# A nanobody against a methyltransferase DNA-binding domain

The surface covered by this nanobody was one face of a helix near the target's N-terminus, flanked by a loop bearing a lysine and a tyrosine and by an acidic stretch near the C-terminus. The target was a methylated-DNA-[protein]-cysteine S-methyltransferase DNA binding domain-containing protein. Every structure and change in binding described here was computed, not measured.

Target sequence: MKPFTEKVLAIIQKIPEGSVSTYGQVARLAGNRRAARQVSRILHAMSDKYSLPWHRVVNRNGEIVLSGEERAHLQQLKLEAEGMTVIHGKVSLNTYQIQDEVVLSSLSDEEGWLDDV

Starting nanobody: EVQLVESGGGLVQPGGSLRLSCAASGFIFFIYWMSWVRQAPGKGLEWIGRINTGGSTNYNPSLKSLVTISRDNSKNTLYLQMNSLRAEDTATYYCAKEGFGADYDIPGIDALDYWGQGTTVTVSS

Predicted structure:
């Protein structure tokens, strides 16, 4: 069984340093392109426990999530520490967004990834 | 389907060491917290410890000096190293998978949703 949440966690864990994904890209790769808001909820609820690189997930415009000024600032610092340029709370998706196939290839060896729920 | 298969049990003399393995399949191993639990004959379940996705461990304080949990995500395998074994460590040892949850305070055993069949360790001279 591969519930949506399991796929979301696996995808986010595989975003490499120096790259980003979007809530929509994660949702689409996890099997429900309309569930970007649920990805945001998963990140909010589960990032601490599962040590997710939540800072590597931005909105469709490349903007840092504004869930609080302290967290937005921390996200910017983490992105910059990985060598990414953040200008006015935004990163260039053209430059930094991970390609679908890179994420999917890193997951293809994991048992059960290809089975849908 | 989730499968957890323990191996490496057997008869060992007091003071000896043993390493148990748990082969995992049917789920995405690297994103789950994993635990070991044991049950001595005629006793209840005793949580041994857990290992998170990053390899950090948390142990039952009464067993901390005797055990080490590790994992190899490339082999989908969980390990339990036991040292200085005593007769009281005779038990069936279970590998278990933690279900997803947001509550950091869930007791070790109550968080476990799938269990292996167990492997038996007997410590006897």
């Amino acid at each position: 069984m591969k519930p949506f949440t399991e796929k979301v966690l696996a995808i986010i864990q595989k975003i490499p340093e120096g790259s980003v994904s979007t809530y929509g890209q994660v949702a689409r790769l996890a099997g429900n392109r309309r569930a970007a808001r649920q990805v945001s909820r998963i990140l909010h609820a589960m990032s601490d426990k599962y040590s997710l690189p939540w800072h590597r997930v931005v909105n469709r415009n490349g903007e840092i999530v504004l869930s609080g000024e302290e967290r937005a600032h921390l996200q910017q610092l983490k992105l910059e520490a990985e060598g990414m340029t953040v200008i006015h709370g935004k990163v260039s998706l053209n430059t930094y967004q991970i390609q679908d196939e890179v994420v999917l290839s890193s997951l293809s060896d994991e048992e059960g990834w290809l089975d849908d729920v | 389907e989730v499968q957890l298969v323990e191996s490496g049990g057997g008869l060992v003399q007091p003071g000896g060491s043993l390493r148990l393995s748990c082969a995992a399949s049917g789920f995405i191993f690297f994103i789950y917290w994993m635990s070991w639990v044991r049950q001595a004959p005629g006793k209840g379940l005793e949580w041994i410890g857990r290992i998170n996705t990053g390899g950090s461990t948390n142990y039952n304080p009464s067993l901390k000096s005797l055990v080490t949990i590790s994992r190899d995500n490339s082999k989908n395998t969980l390990y339990l190293q036991m040292n200085s074994l005593r007769a009281e460590d005779t038990a069936t040892y279970y590998c278990a998978k933690e279900g997803f949850g947001a509550d950091y305070d869930i007791p070790g055993i109550d968080a476990l949703d799938y269990w292996g069949q167990g492997t038996t360790v007997t410590v006897s001279s």

Numbering runs sequentially along each chain, without an antibody scheme. In the starting model, the binder's CDR1 lay along the target helix from Glu6 to Lys14, while CDR3 reached target Lys49 and Tyr50. Each mutant was built on the best design so far, called the template, and compared with it.

## The lysine loop and the helix face

Leucine in place of Gly101, when introduced into the binder's CDR3, was predicted to impair binding. The glycine backbone had made a hydrogen bond to target Lys49. The mutant could not be placed reliably on the target, so crowding of that bond by the new side chain was only an inference.

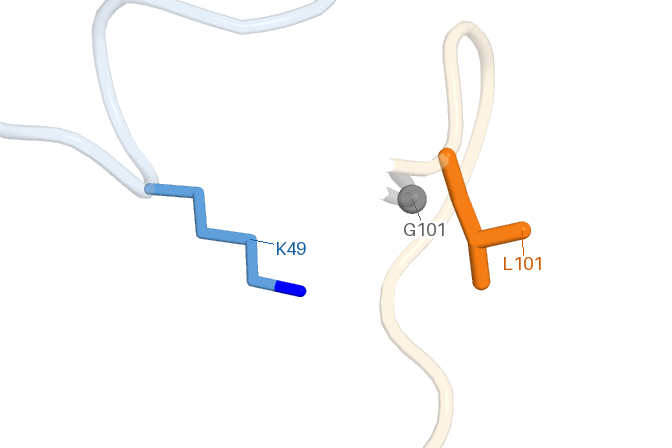
Leucine (orange) in place of binder Gly101 (gray), with target Lys49 (blue). Here and below, any dashes link polar atoms that lie close in one sampled model; the discussion ignores those that don't recur across predictions.

With leucine in place of Phe30 and aspartate in place of Tyr104, predicted affinity decreased relative to the template. Phe30, in CDR1, had rested against target Ala10, Gln13, Lys14, Leu107 and Glu110. Tyr104, in CDR3, had lain over target Asp48 and Lys49 and hydrogen-bonded to the lysine's backbone. No dependable complex emerged, and the cost could not be divided between the swaps.

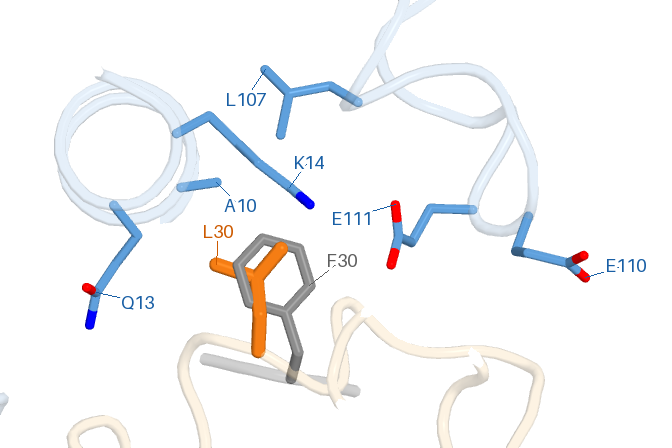
Leucine in place of Phe30, near target Ala10, Gln13, Lys14, Leu107 and Glu110.

The computed affinity of the mutant with alanine in place of Trp33 sank below the template's. This CDR1 tryptophan had covered target Lys49 and Tyr50. The new arrangement was uncertain, but a methyl group presumably could not replace the broad surface that an indole offers to a lysine chain and an aromatic ring.

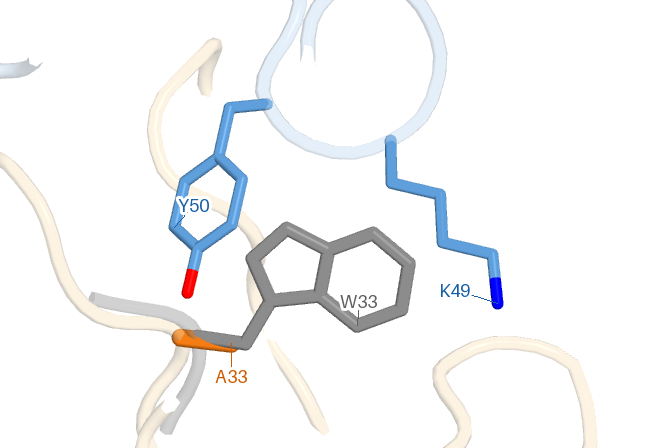
Alanine in place of Trp33, with target Lys49 and Tyr50.

For predicted binding, threonine in place of Ile31 was harmful. The isoleucine, in CDR1, had sat against Glu6, Leu9 and Ala10 of the target helix. A hydroxyl may have been unwelcome beside the nonpolar leucine and alanine, though there was no trustworthy structure in which to check this.

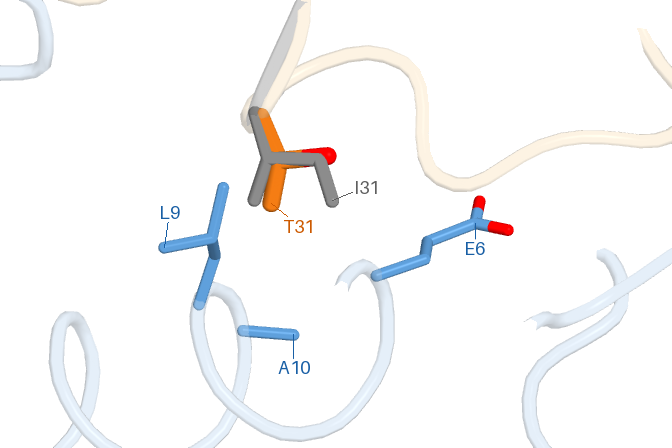
Threonine in place of Ile31, overlaid on the template's pose with target Glu6, Leu9 and Ala10.

Per the model, valine in place of Ile28 impaired recognition of the target. This CDR1 side chain had spanned target Lys2, Glu6, Ala10 and Glu110, linking the helix to the acidic stretch. Valine, one carbon smaller, may have fallen short, but its contacts could not be established.

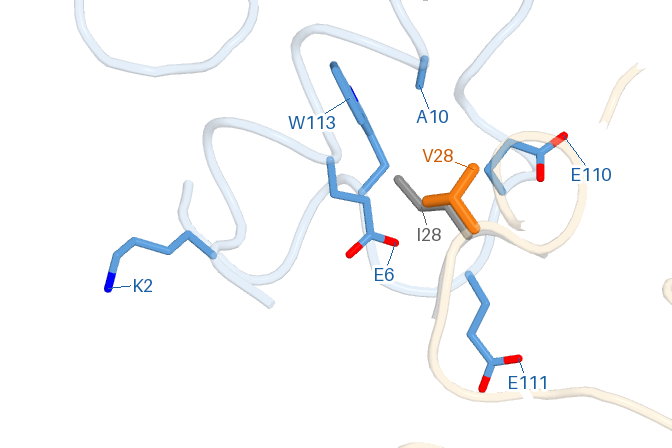
Valine in place of Ile28, among target Lys2, Glu6, Ala10 and Glu110.

## CDR3 beside target Lys49 and Tyr50

According to the structural model, glycine in place of Ala102 left binding essentially unaffected. The alanine had only grazed target Ala45. The glycine formed a backbone hydrogen bond to target Lys49, but binder Tyr32 lost its hydrogen bond to target Glu6. Gain and loss may have cancelled, and the starting design remained the template.

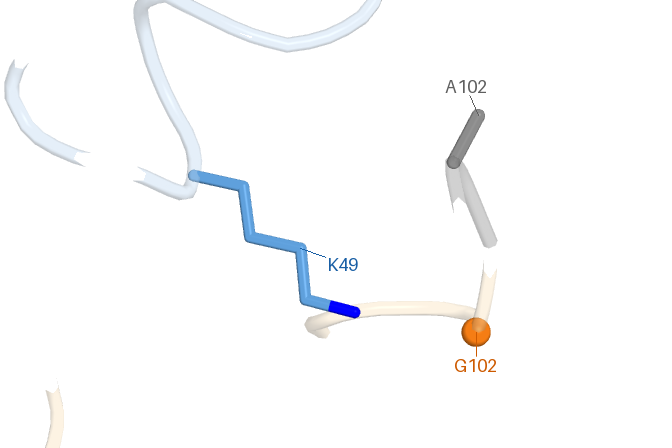
Glycine in place of Ala102 beside target Lys49, with the earlier binder overlaid on the new pose.

Introduced together, leucine in place of Gly99 and leucine in place of Phe100 were predicted to improve binding greatly. Position 99 still only brushed target Tyr50, and Leu100 met the same target residues as the phenylalanine had: Thr5, Glu6, Leu9, Met46 and Tyr50. Elsewhere, binder Ala102 gained a backbone hydrogen bond to target Lys49, and target Glu111 traded a hydrogen bond with the backbone of binder Gly26 for contact with binder Ser25.

Leucine may have fitted the largely nonpolar patch better than a rigid ring, or replacing the glycine may have steadied the loop. Neither swap was tested alone, and both were carried into the new template.

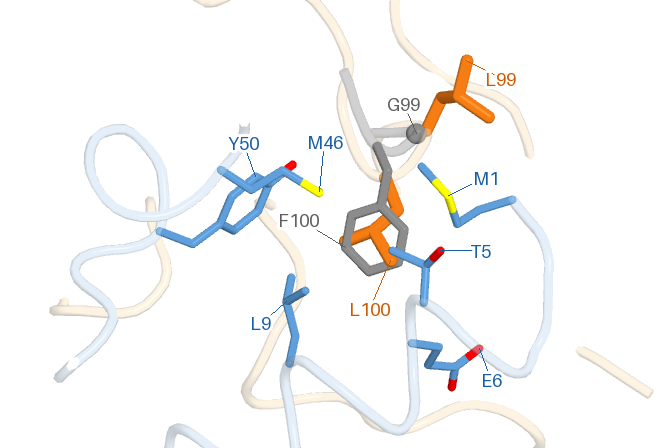
Leucines in place of Gly99 and Phe100, with target Thr5, Glu6, Leu9, Met46 and Tyr50.

## The helix face and the edge of CDR2

With valine in place of Ile31, predicted affinity fell far below that of this Leu99 template. The swap trimmed a carbon from the side chain touching target Glu6, Leu9 and Ala10. The mutant had no well-defined placement, and the old contacts did not explain so large a loss.

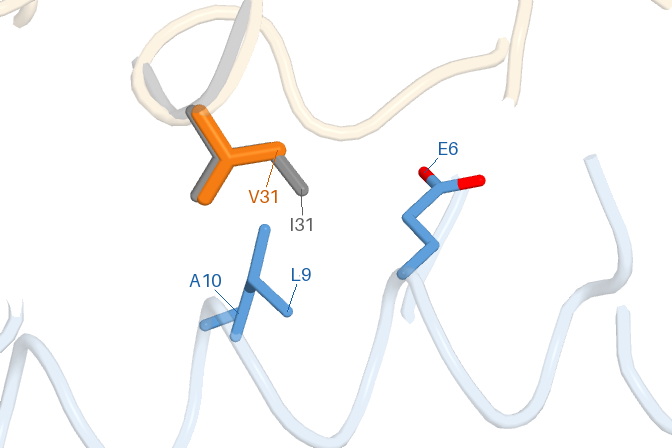
Valine in place of Ile31, overlaid on the template's pose with target Glu6, Leu9 and Ala10.

The expected affinity of the mutant with isoleucine in place of Thr53 dropped steeply. This CDR2 threonine had made only glancing contact with target Tyr50, so little direct interaction was at stake. Added bulk or the missing hydroxyl might have disturbed the loop, but the modelled complex was too uncertain to say.

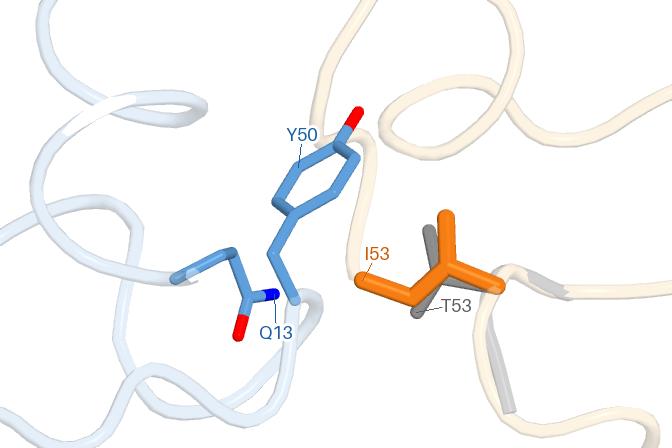
Isoleucine in place of Thr53, overlaid on the template's pose with target Gln13 and Tyr50.

For computed binding, tryptophan in place of Phe30 together with phenylalanine in place of Glu98 was very harmful. Glu98, in CDR3, had formed a salt bridge with target Lys49, which an uncharged ring cannot make. Tryptophan, meanwhile, may have been too large for the site between the helix and target Leu107. Either swap could have been responsible, and the new contacts remained unresolved.

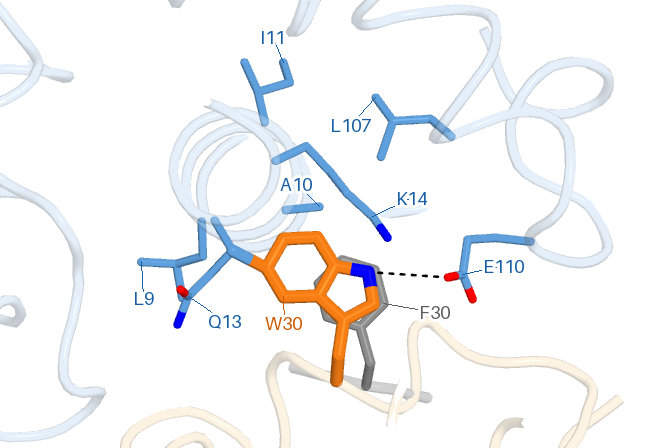
Tryptophan in place of Phe30, among target Ala10, Gln13, Lys14, Leu107 and Glu110.

Per the model, arginine in place of Ile28 with valine in place of Leu100 severely impaired recognition. In this template Ile28 had nestled against target Glu6, Ala10, Glu110 and Trp113, its backbone hydrogen-bonded to Glu6 and to the backbone of Glu111. Arginine might seem suited to such acidic neighbours, but it is a poor substitute for compact nonpolar packing. Valine could also have been too short to reach across target Leu9, Met46 and Tyr50. Without a reliable structure or separate swaps, neither explanation could be preferred.

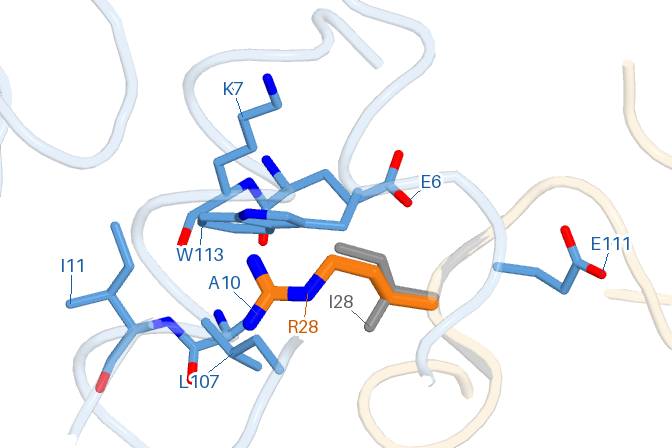
Arginine in place of Ile28, overlaid on the template's pose with target Glu6, Ala10, Glu111 and Trp113.

According to the structural model, leucine in place of Phe30, this time alone, decreased binding sharply. The mutant could not be positioned with confidence, but here the cost belonged to a single swap. The flat ring probably covered the surface from target Ala10 and Lys14 across to Leu107 and Glu110 in a way that leucine could not.

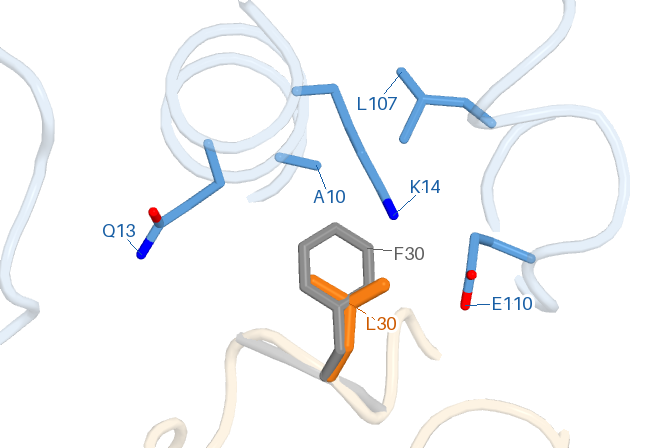
Leucine in place of Phe30, overlaid on the template's pose with target Ala10, Gln13, Lys14, Leu107 and Glu110.

## The CDR3 rim and the start of the helix

When introduced into the binder, glutamate in place of Leu99 was predicted to improve binding. Like the leucine, it merely skimmed target Tyr50, and binder Leu100 lost its contact with target Thr5, so the contacts did not account for the gain. A charged side chain may simply have suited a position at the rim. This mutant became the template.

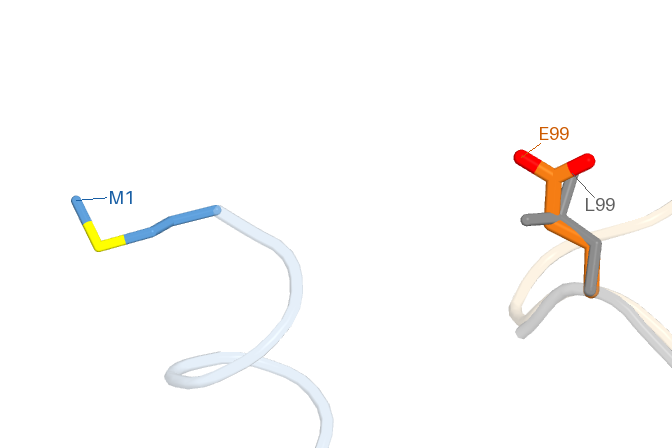
Glutamate in place of Leu99, with target Met1.

With valine in place of Ile31, now on the Glu99 template, predicted affinity increased. Valine kept the contacts with target Leu9 and Ala10 and gave up Glu6, while binder Leu100 regained target Thr5. The same swap had been very costly alongside Leu99, so valine was not inherently the better residue. Its effect depended on position 99, perhaps through how CDR1 and CDR3 settled together on the helix. Val31 was carried forward.

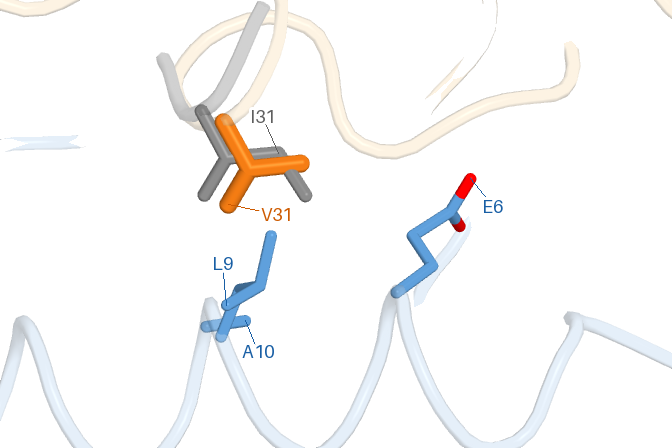
Valine in place of Ile31, with target Glu6, Leu9 and Ala10.

## Between the helix and the acidic stretch

The modelled affinity of the mutant with leucine in place of Phe30 and threonine in place of Ser56 fell below the template's. Leucine retained target Glu110 but lost Ala10, Gln13, Lys14 and Leu107. Position 56, in CDR2, had no lasting contact with the target before or after. Given its earlier result alone, the leucine was the likelier cause.

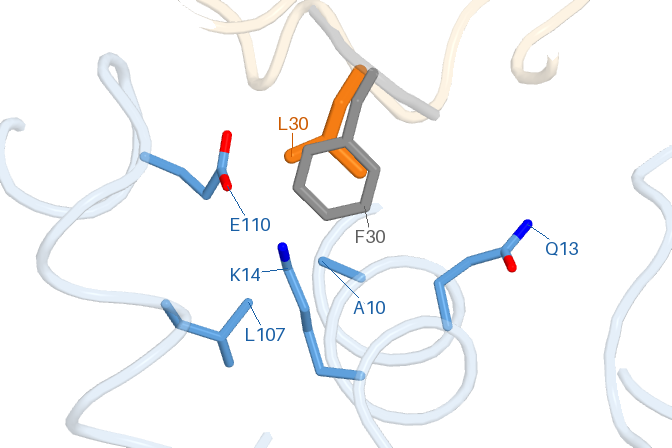
Leucine in place of Phe30, with target Ala10, Gln13, Lys14, Leu107 and Glu110.

For predicted binding, tyrosine in place of Phe30 was detrimental. The ring stayed against target Ala10, Gln13 and Lys14, the tyrosine hydrogen-bonded to the Ala10 backbone, and binder Ile28 picked up target Lys2. Contact with target Leu107 and Glu110 disappeared, however. The new bond apparently did not repay the lost packing and the cost of taking a hydroxyl out of water.

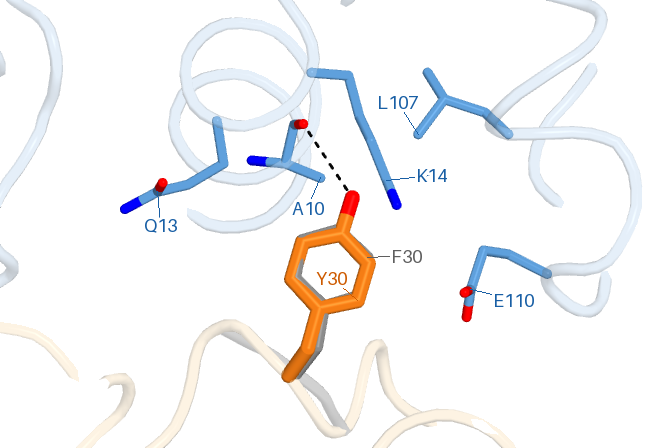
Tyrosine in place of Phe30, with target Ala10, Gln13, Lys14, Leu107 and Glu110.

## The whole interface

The best design carried valine in place of Ile31, glutamate in place of Gly99 and leucine in place of Phe100. It was predicted to bind far better than the start, and its interface was modelled with confidence.

Final nanobody: EVQLVESGGGLVQPGGSLRLSCAASGFIFFVYWMSWVRQAPGKGLEWIGRINTGGSTNYNPSLKSLVTISRDNSKNTLYLQMNSLRAEDTATYYCAKEELGADYDIPGIDALDYWGQGTTVTVSS

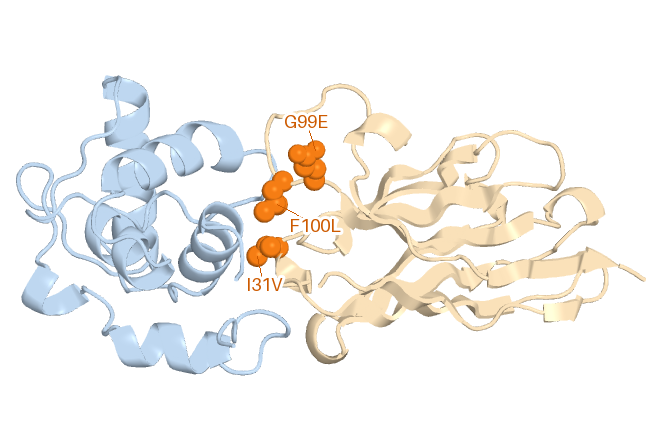
The final complex, with the target pale blue, the binder pale orange and the side chains that differ from the start as orange spheres.

Along the target helix, the predictions favored closely fitted nonpolar side chains on the binder: isoleucine at 28, phenylalanine at 30 reaching over to target Leu107, and leucine at 100 against target Leu9 and Tyr50, although that leucine was never assessed alone. Position 31 did best as valine with Glu99 present, but as isoleucine with Leu99. Around this core, the favored design kept binder Tyr32 hydrogen-bonded to target Glu6, binder Trp33 over target Lys49 and Tyr50, and binder Glu98 paired with that lysine.

On the binder, the predictions disfavored leucine or tyrosine at 30, valine at 28, threonine at 31, alanine at 33, isoleucine at 53 and leucine at 101. Arginine at 28, tryptophan at 30, phenylalanine at 98, valine at 100 and aspartate at 104 appeared only in losing pairs of swaps, so the case against each was less certain.